A phenylalanine on a loop between a helix and a strand was the landmark of this site on the NlpC/P60 domain-containing protein from Flavisolibacter tropicus, and the starting nanobody was modelled with hydrophobic side chains gathered around it. Every structure and binding outcome described here was a computational prediction, and none was measured.

Target sequence: MSAAEVRKSYASEADYIERATGLQFKYSILLDTEVETLTNIELFNIIDDWIGTPYRLGGSTKSGIDCSAFMQVMYAGLFSMTLPRTSREQYNTVRPVSLTELKEGDLVFFSTRGRGVSHVGFYLQNNRFVHAGSSTGVTVSDLTDPYWAKHFLRAGRMEKTEVPTLVVNP

Starting nanobody, numbered sequentially rather than by an antibody scheme: QVQLQESGGGLVQAGGSLRLSCAASGSIGSIVLMGWYRQAPGKEREFVAAIFENDLTAYADSVKGRFTISRDNAKNTVYLQMNSLKPEDTAVYYCAVTLDDEEGQWYWGQGTQVTVSS

Modelled complex:
């Protein structure tokens, strides 16, 4: 949803500004960062709308969503991009990026079952990422948390090269 | 292919210190994260510490403040400085790495025994 579309959903400009300010305050605490760094209100509006959505393997709705489907929601809403459906496909599609060049919108990948990629999140800033966790639902987590550090594989970036036709593998 | 060689384990009295080393060789230019895990008899392997390529670190709560992970990029070696050791730190300590490859997995060393006596 664009910033204009978000503003249209409010009764007044004052209501929009109040909502945006509330998002900046909430996420400055969750990301352990200063309010001034949170310039992408549209991003936090989408995240806040989904926070707490329960996890469901294969799910793609507010009644239950899995990790890679949540990445599809984020990328469709923010970038008008269609990601592959599974975390493994997403992992194989992104360009690997160093943690020193990691930025908002990059994907972070994990192996939570000990065999290959099984989890993915949307990087925010300050080592925080948002994802649909199997025990938590949609939440913000920290790469330096022992659980996430021990499962971490790599970060990657979706490159905007063109709008591809999705390839359906047999 | 990456190969991992741990060293520095041994027997130490409670309250003592040990320093573990793990040297990586082979295709080490693709290493994303290096870490230490441990496994005590009859228990599951547990995370100890990790260091990312940007020197960000993570520690298990049970070792935070006592253990320090570091690395030497020139030698492709990760270290675990273990201070104030306790009997419950007794375990086989494993070096582990993730690579920037299509496998999406951890690669493991053979382990080194650490025994802390009271």
């Amino acid at each position: 949803m664009s910033a204009a579309e978000v503003r249209k959903s409010y009764a007044s400009e004052a209501d929009y500004i109040e909502r945006a300010t509330g998002l900046q305050f909430k996420y400055s605490i969750l990301l352990d960062t200063e309010v001034e760094t949170l310039t992408n209100i549209e991003l936090f509006n989408i995240i806040d709308d989904w926070i707490g959505t329960p996890y469901r393997l294969g799910g793609s709705t507010k009644s239950g969503i899995d990790c890679s489907a949540f990445m599809q929601v984020m990328y469709a809403g923010l970038f008008s991009m269609t990601l592959p459906r599974t975390s493994r496909e997403q992992y194989n599609t992104v360009r690997p990026v160093s943690l020193t060049e990691l930025k908002e919108g990059d994907l972070v990948f994990f192996s939570t079952r000990g065999r290959g990629v099984s989890h993915v999140g949307f990087y925010l800033q300050n080592n925080r990422f948002v994802h649909a966790g199997s025990s938590t639902g949609v939440t913000v987590s920290d790469l330096t948390d022992p659980y996430w550090a021990k499962h971490f594989l790599r970060a990657g970036r979706m490159e905007k090269t063109e709008v591809p036709t999705l390839v359906v593998n047999p | 292919q990456v190969q991992l060689q741990e060293s520095g384990g041994g027997l130490v009295q409670a309250g003592g210190s040990l320093r573990l080393s793990c040297a990586a060789s082979g295709s080490i230019g693709s290493i994303v994260l290096m870490g230490w895990y441990r496994q005590a008899p009859g228990k599951e392997r547990e995370f100890v510490a990790a260091i990312f390529e940007n020197d960000l670190t993570a520690y298990a709560d049970s070792v935070k403040g006592r253990f320090t992970i570091s690395r030497d990029n020139a030698k492709n070696t990760v270290y675990l400085q273990m201070n104030s050791l306790k009997p419950e730190d007794t375990a086989v300590y494993y070096c582990a790495v993730t690579l920037d490859d299509e496998e999406g997995q951890w690669y493991w060393g053979q382990g080194t025994q650490v025994t802390v006596s009271s």

That phenylalanine, Phe152, met the binder's Val32 and Leu33 from CDR1 and Phe52 from CDR2. Framework residues Tyr37 and Phe47 lay against the target's Lys150, while CDR3 reached its Tyr91, Leu153 and Arg154. Each round made substitutions in the incumbent, the best design up to that point, and was judged against it.

The first round, S30R in CDR1, gave a predicted gain. Ser30 had made no lasting contact, whereas arginine reached the target's Ser98. Nearby, the binder's Asn54 picked up the target's Thr100, although Glu53 gave up its hydrogen bond to Ser98. A long, flexible side chain with a polar tip probably suited this polar stretch of loop. Arg30 was carried forward.

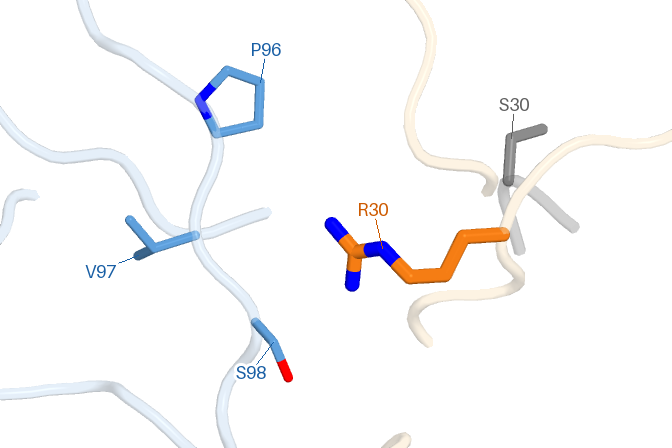
S30R beside the target's Pro96, Val97 and Ser98, with the old side chain in gray, the new one in orange and target residues in blue. Each close-up shows one of several predicted models, with close polar atoms joined by dashes; only those that persist from model to model count as bonds in the text.

D100A, in CDR3, scored far below the incumbent. Asp100 had rested against the target's Pro96 and formed a salt bridge with Arg154, and with alanine the complex could not be modelled with confidence. Alanine removed the charge and offered little contact or conformational restraint in return, which may have left the loop without an anchor.

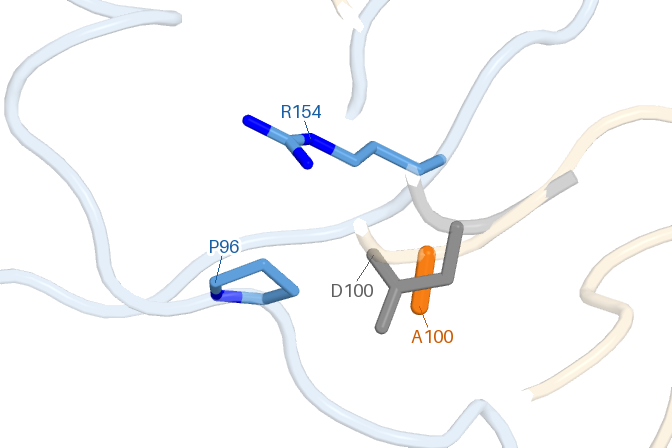
D100A with the target's Pro96 and Arg154.

A58S in CDR2 produced a large predicted gain. Ala58 had simply leaned on the target's Thr144, and serine kept that contact while adding a hydrogen bond to the Thr144 backbone. The likely reason was that the hydroxyl found a polar partner already within reach, at almost no cost in bulk. The serine joined Arg30 in the incumbent.

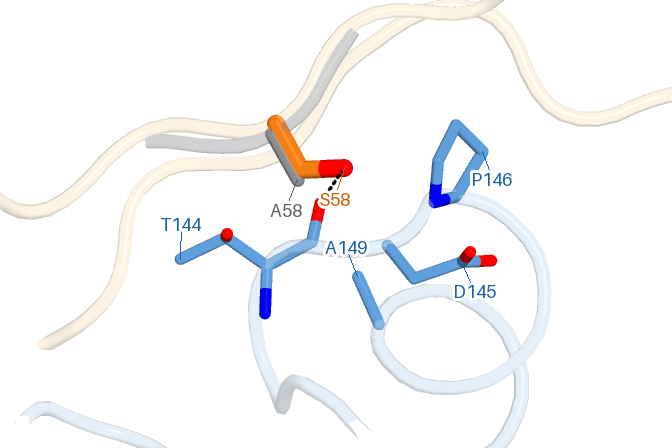
A58S with the target's Thr144, Asp145, Pro146 and Ala149.

With R30Y, the design underperformed badly in silico. Tyrosine only grazed the target's Ser98, where arginine had packed, and over in CDR3 the backbone of Gly104 lost a hydrogen bond it had been making to the target's Tyr91. Since serine had also done less well than arginine, the position seemed to reward flexible reach, or perhaps positive charge, which a stiff ring could not supply.

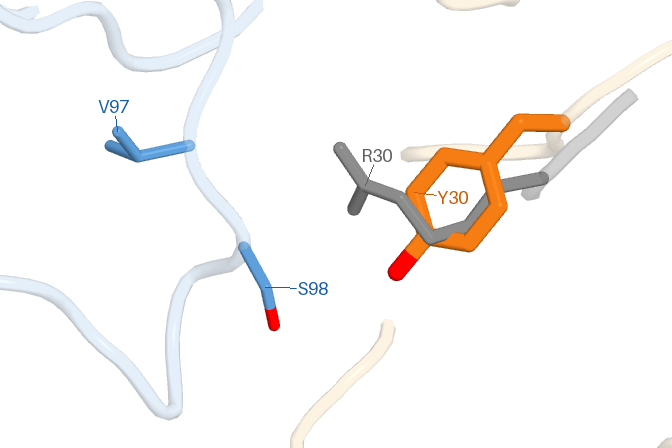
R30Y with the target's Val97 and Ser98.

G104T, in CDR3, brought a large predicted loss. In place of glycine's backbone hydrogen bond to the target's Tyr91, threonine packed against Tyr91, Gly116 and Val117. Meanwhile the binder's Thr98 lost both its packing on Leu153 and a hydrogen bond to that residue's backbone, and Asp100 came away from Pro96. A beta-branched residue cannot easily adopt many conformations open to glycine, so the new contacts may have been bought by distorting the loop.

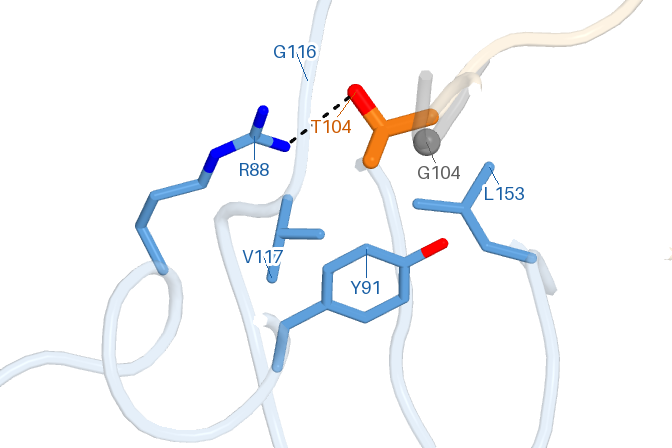
G104T with the target's Arg88, Tyr91, Gly116, Val117 and Leu153.

The CDR1 substitution L33R scored below the incumbent. Arginine packed on the target's Phe152 as leucine had, and added hydrogen bonds to the backbone of Ala149, Lys150 and Phe152. The binder's Glu103 also gained a salt bridge to Arg88 and contact with Tyr91, and the Asp100 backbone bonded to Arg154. Against that, the binder's Tyr37 lost its hydrogen bond and packing at Lys150, and Thr98 lost its bond to Leu153. The new interactions apparently did not repay the displaced ones, or the cost of putting a charge into a hydrophobic cluster.

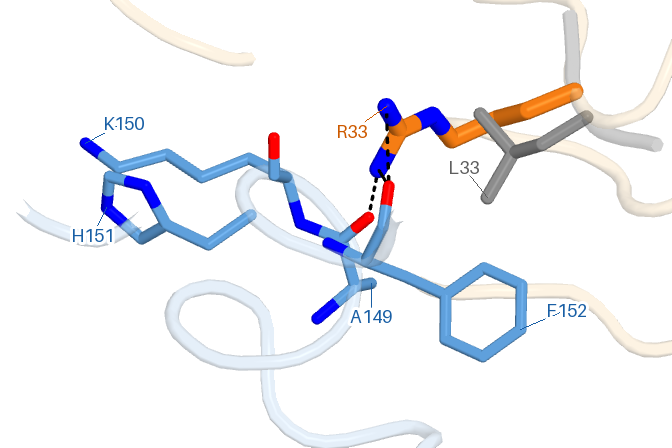
L33R with the target's Ala149, Lys150, His151 and Phe152.

T98Y, near the base of CDR3, led to a steep predicted loss. Threonine had both packed on the target's Leu153 and hydrogen bonded to its backbone, and the tyrosine variant yielded no reliable binding arrangement. A short side chain holds its hydroxyl close to the main chain; tyrosine would carry it much farther out, on a ring for which there was probably no room.

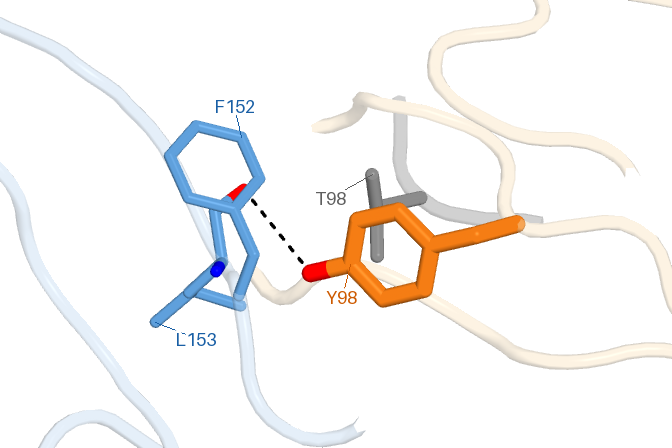
T98Y with the target's Phe152 and Leu153.

The next round paired D101N with Q105E, both in CDR3, and scored well below the incumbent. Asn101 retained the backbone hydrogen bonds that aspartate had made to the target's Tyr91 and Arg154. Glu105, like the glutamine, only brushed Leu153, and now Arg115 as well. The losses lay elsewhere in the loop, where Thr98 no longer bonded to Leu153, nor Gly104 to Tyr91. Moving a negative charge along CDR3 may have changed its preferred shape, but neither substitution could be singled out.

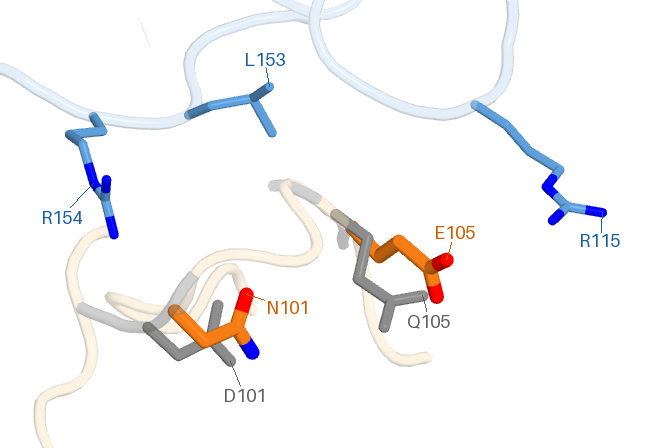
D101N and Q105E with the target's Arg115, Leu153 and Arg154.

G104D underperformed the incumbent in silico. Aspartate made its own hydrogen bond to the target's Tyr91 and packed on Tyr91 and Gly116. However, the binder's Thr98 lost its bond to Leu153, Asp100 left Pro96, and the Asp101 backbone let go of Tyr91. The penalty was smaller than with threonine, perhaps because aspartate better tolerates glycine-like conformations, but both results suggested that a side chain here unsettled its neighbours.

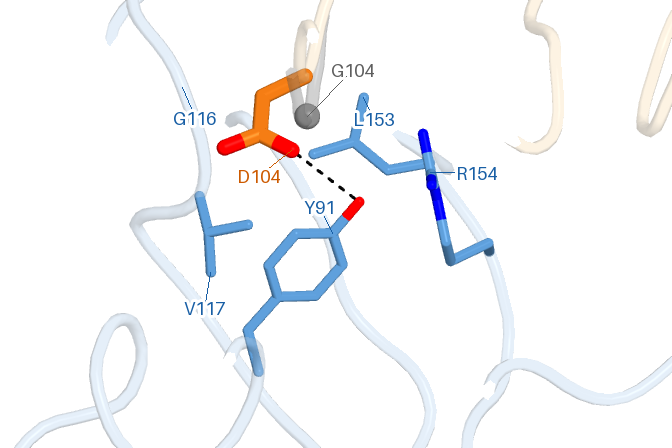
G104D with the target's Tyr91, Gly116, Val117, Leu153 and Arg154.

A large predicted loss followed D101E. The backbone hydrogen bonds from this position to the target's Tyr91 and Arg154 survived, and the binder's Glu102 added one to Tyr91, but Thr98 came off Leu153 and Asp100 off Pro96. The charge was unchanged, so side-chain length seemed to matter. Aspartate may have helped to shape the loop, a role consistent with the asparagine pairing, though the contacts did not show it directly.

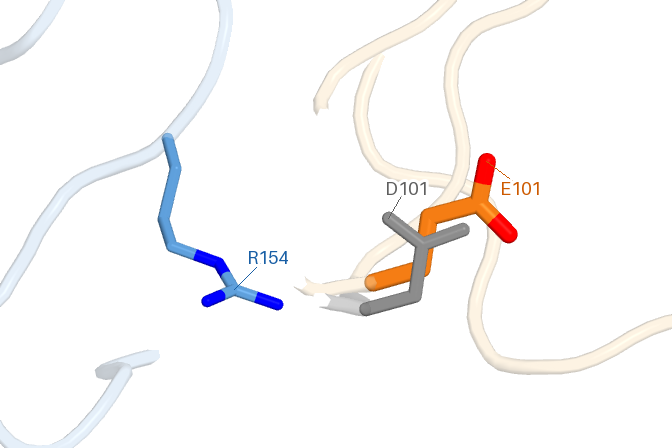
D101E with the target's Arg154.

Q105L also scored far below the incumbent. Glutamine had been only marginally in touch with the target's Leu153, and leucine did no more than skim Leu153 and Gly116. Next door, the binder's Trp106 lost a hydrogen bond to the backbone of Phe152. Leucine seemingly found no hydrophobic pocket to fill, but these small contact changes did not explain the size of the drop.

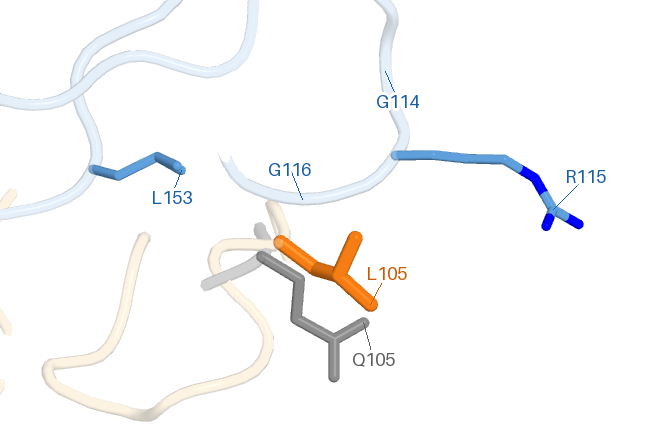
Q105L with the target's Gly114, Arg115, Gly116 and Leu153.

D100P and W106F, made together in CDR3, outperformed the incumbent by a wide margin in silico. Proline kept aspartate's contact with the target's Pro96 and replaced the Arg154 salt bridge with a backbone hydrogen bond to the same residue. Trp106 had lain on Lys150 and bonded to the Phe152 backbone, whereas phenylalanine settled against His151 and Leu153. The binder's Phe47 also gained contact with Ala149.

Proline may have stiffened the loop in a useful shape, as alanine could not, and the smaller aromatic ring may have fitted more snugly. The credit could not be divided between them, but the salt bridge was evidently dispensable in this combination. Both substitutions were carried forward.

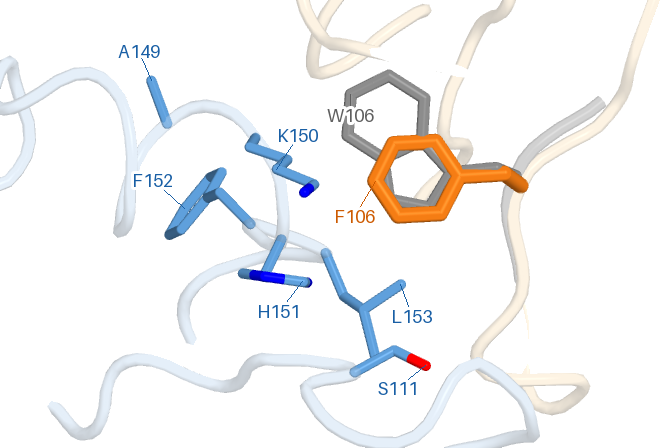
W106F with the target's Ser111, Ala149, Lys150, His151, Phe152 and Leu153.

Combining E102W with F106L gave a heavy predicted loss. Glu102 had made a backbone hydrogen bond to the target's Arg88, while tryptophan lay on Tyr91 and Asn92 instead. Leu106 held no stable contact where phenylalanine had met His151 and Leu153. The binder's Glu103 gained a main-chain bond with Gly116, but CDR1 loosened: Arg30 left Ser98, Val32 left Arg154 and Leu33 left Phe152. This suggested a shift of the whole nanobody, which either substitution could have caused.

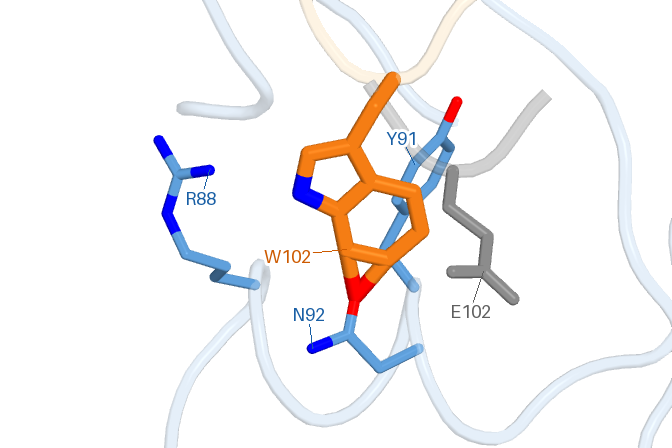
E102W with the target's Arg88, Tyr91 and Asn92.

D101W together with F106W scored far below the incumbent. Asp101 had bonded through its backbone to the target's Tyr91 and Arg154, and Phe106 had packed on His151 and Leu153; with both replaced, no dependable complex emerged. Tryptophan at 106 had been accommodated in earlier designs, which cast suspicion on the bulk at 101, although neither change was tested alone alongside Pro100.

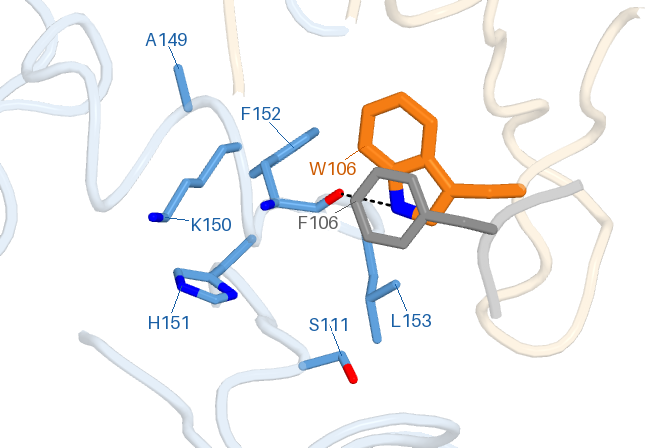
F106W with the target's Ser111, Ala149, Lys150, His151, Phe152 and Leu153.

T57I in CDR2 scored about level with the incumbent. Threonine and isoleucine alike had only glancing contact with the target's Thr144, so exchanging a hydroxyl for more hydrocarbon probably changed little at the interface. The incumbent kept its threonine.

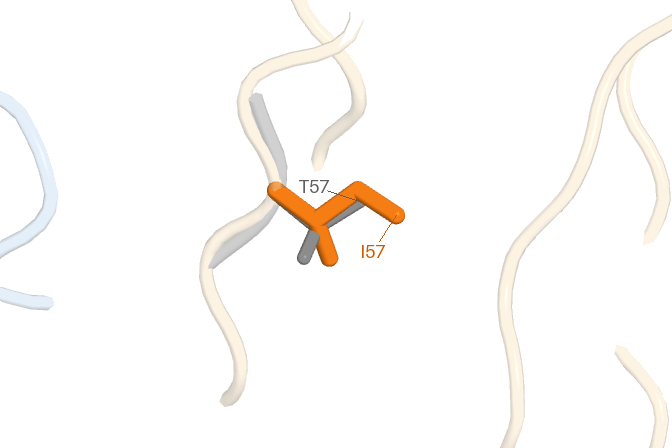
T57I, with no target residue near enough to be drawn.

The best design overall carried S30R, A58S, D100P and W106F. It scored far above the starting nanobody, and its interface was modelled with confidence.

Final sequence: QVQLQESGGGLVQAGGSLRLSCAASGSIGRIVLMGWYRQAPGKEREFVAAIFENDLTSYADSVKGRFTISRDNAKNTVYLQMNSLKPEDTAVYYCAVTLPDEEGQFYWGQGTQVTVSS

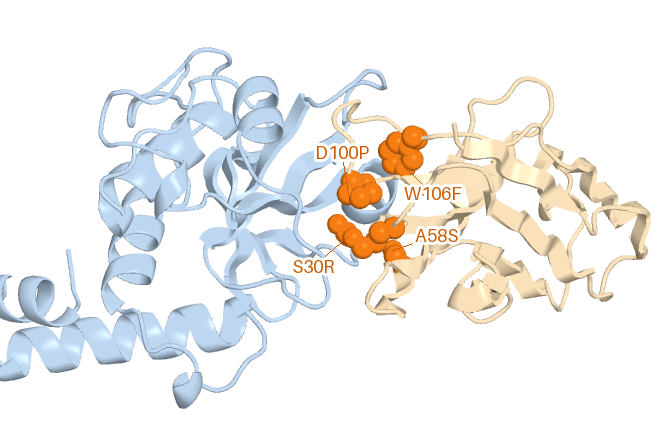
The whole final complex, with the target in pale blue, the binder in pale orange and the side chains that differ from the start as orange spheres.

The predictions favored a binder that covered the target's Phe152 with hydrophobic side chains, here Val32, Leu33 and Phe52, and held the Lys150 region with framework Tyr37 and Phe47. Around that core, they preferred small hydroxyl-bearing residues that could bond to the target's backbone: Ser58 at Thr144 and Thr98 at Leu153. At binder position 30, a long, flexible arginine reaching the target's Ser98 did better than serine or tyrosine.

In CDR3, the predictions favored Pro100 against the target's Pro96 together with Phe106 against His151 and Leu153. Between them, the loop met the target's Arg88, Tyr91 and Arg154 through its own backbone, and did best with Asp101, Gly104 and Gln105 left alone. The changes to avoid were a large ring at binder position 98, alanine at 100, a longer side chain at 101, threonine or aspartate at 104, leucine at 105 and arginine at 33. Added contacts repeatedly came with predicted losses when they displaced the ones already holding CDR3 in place.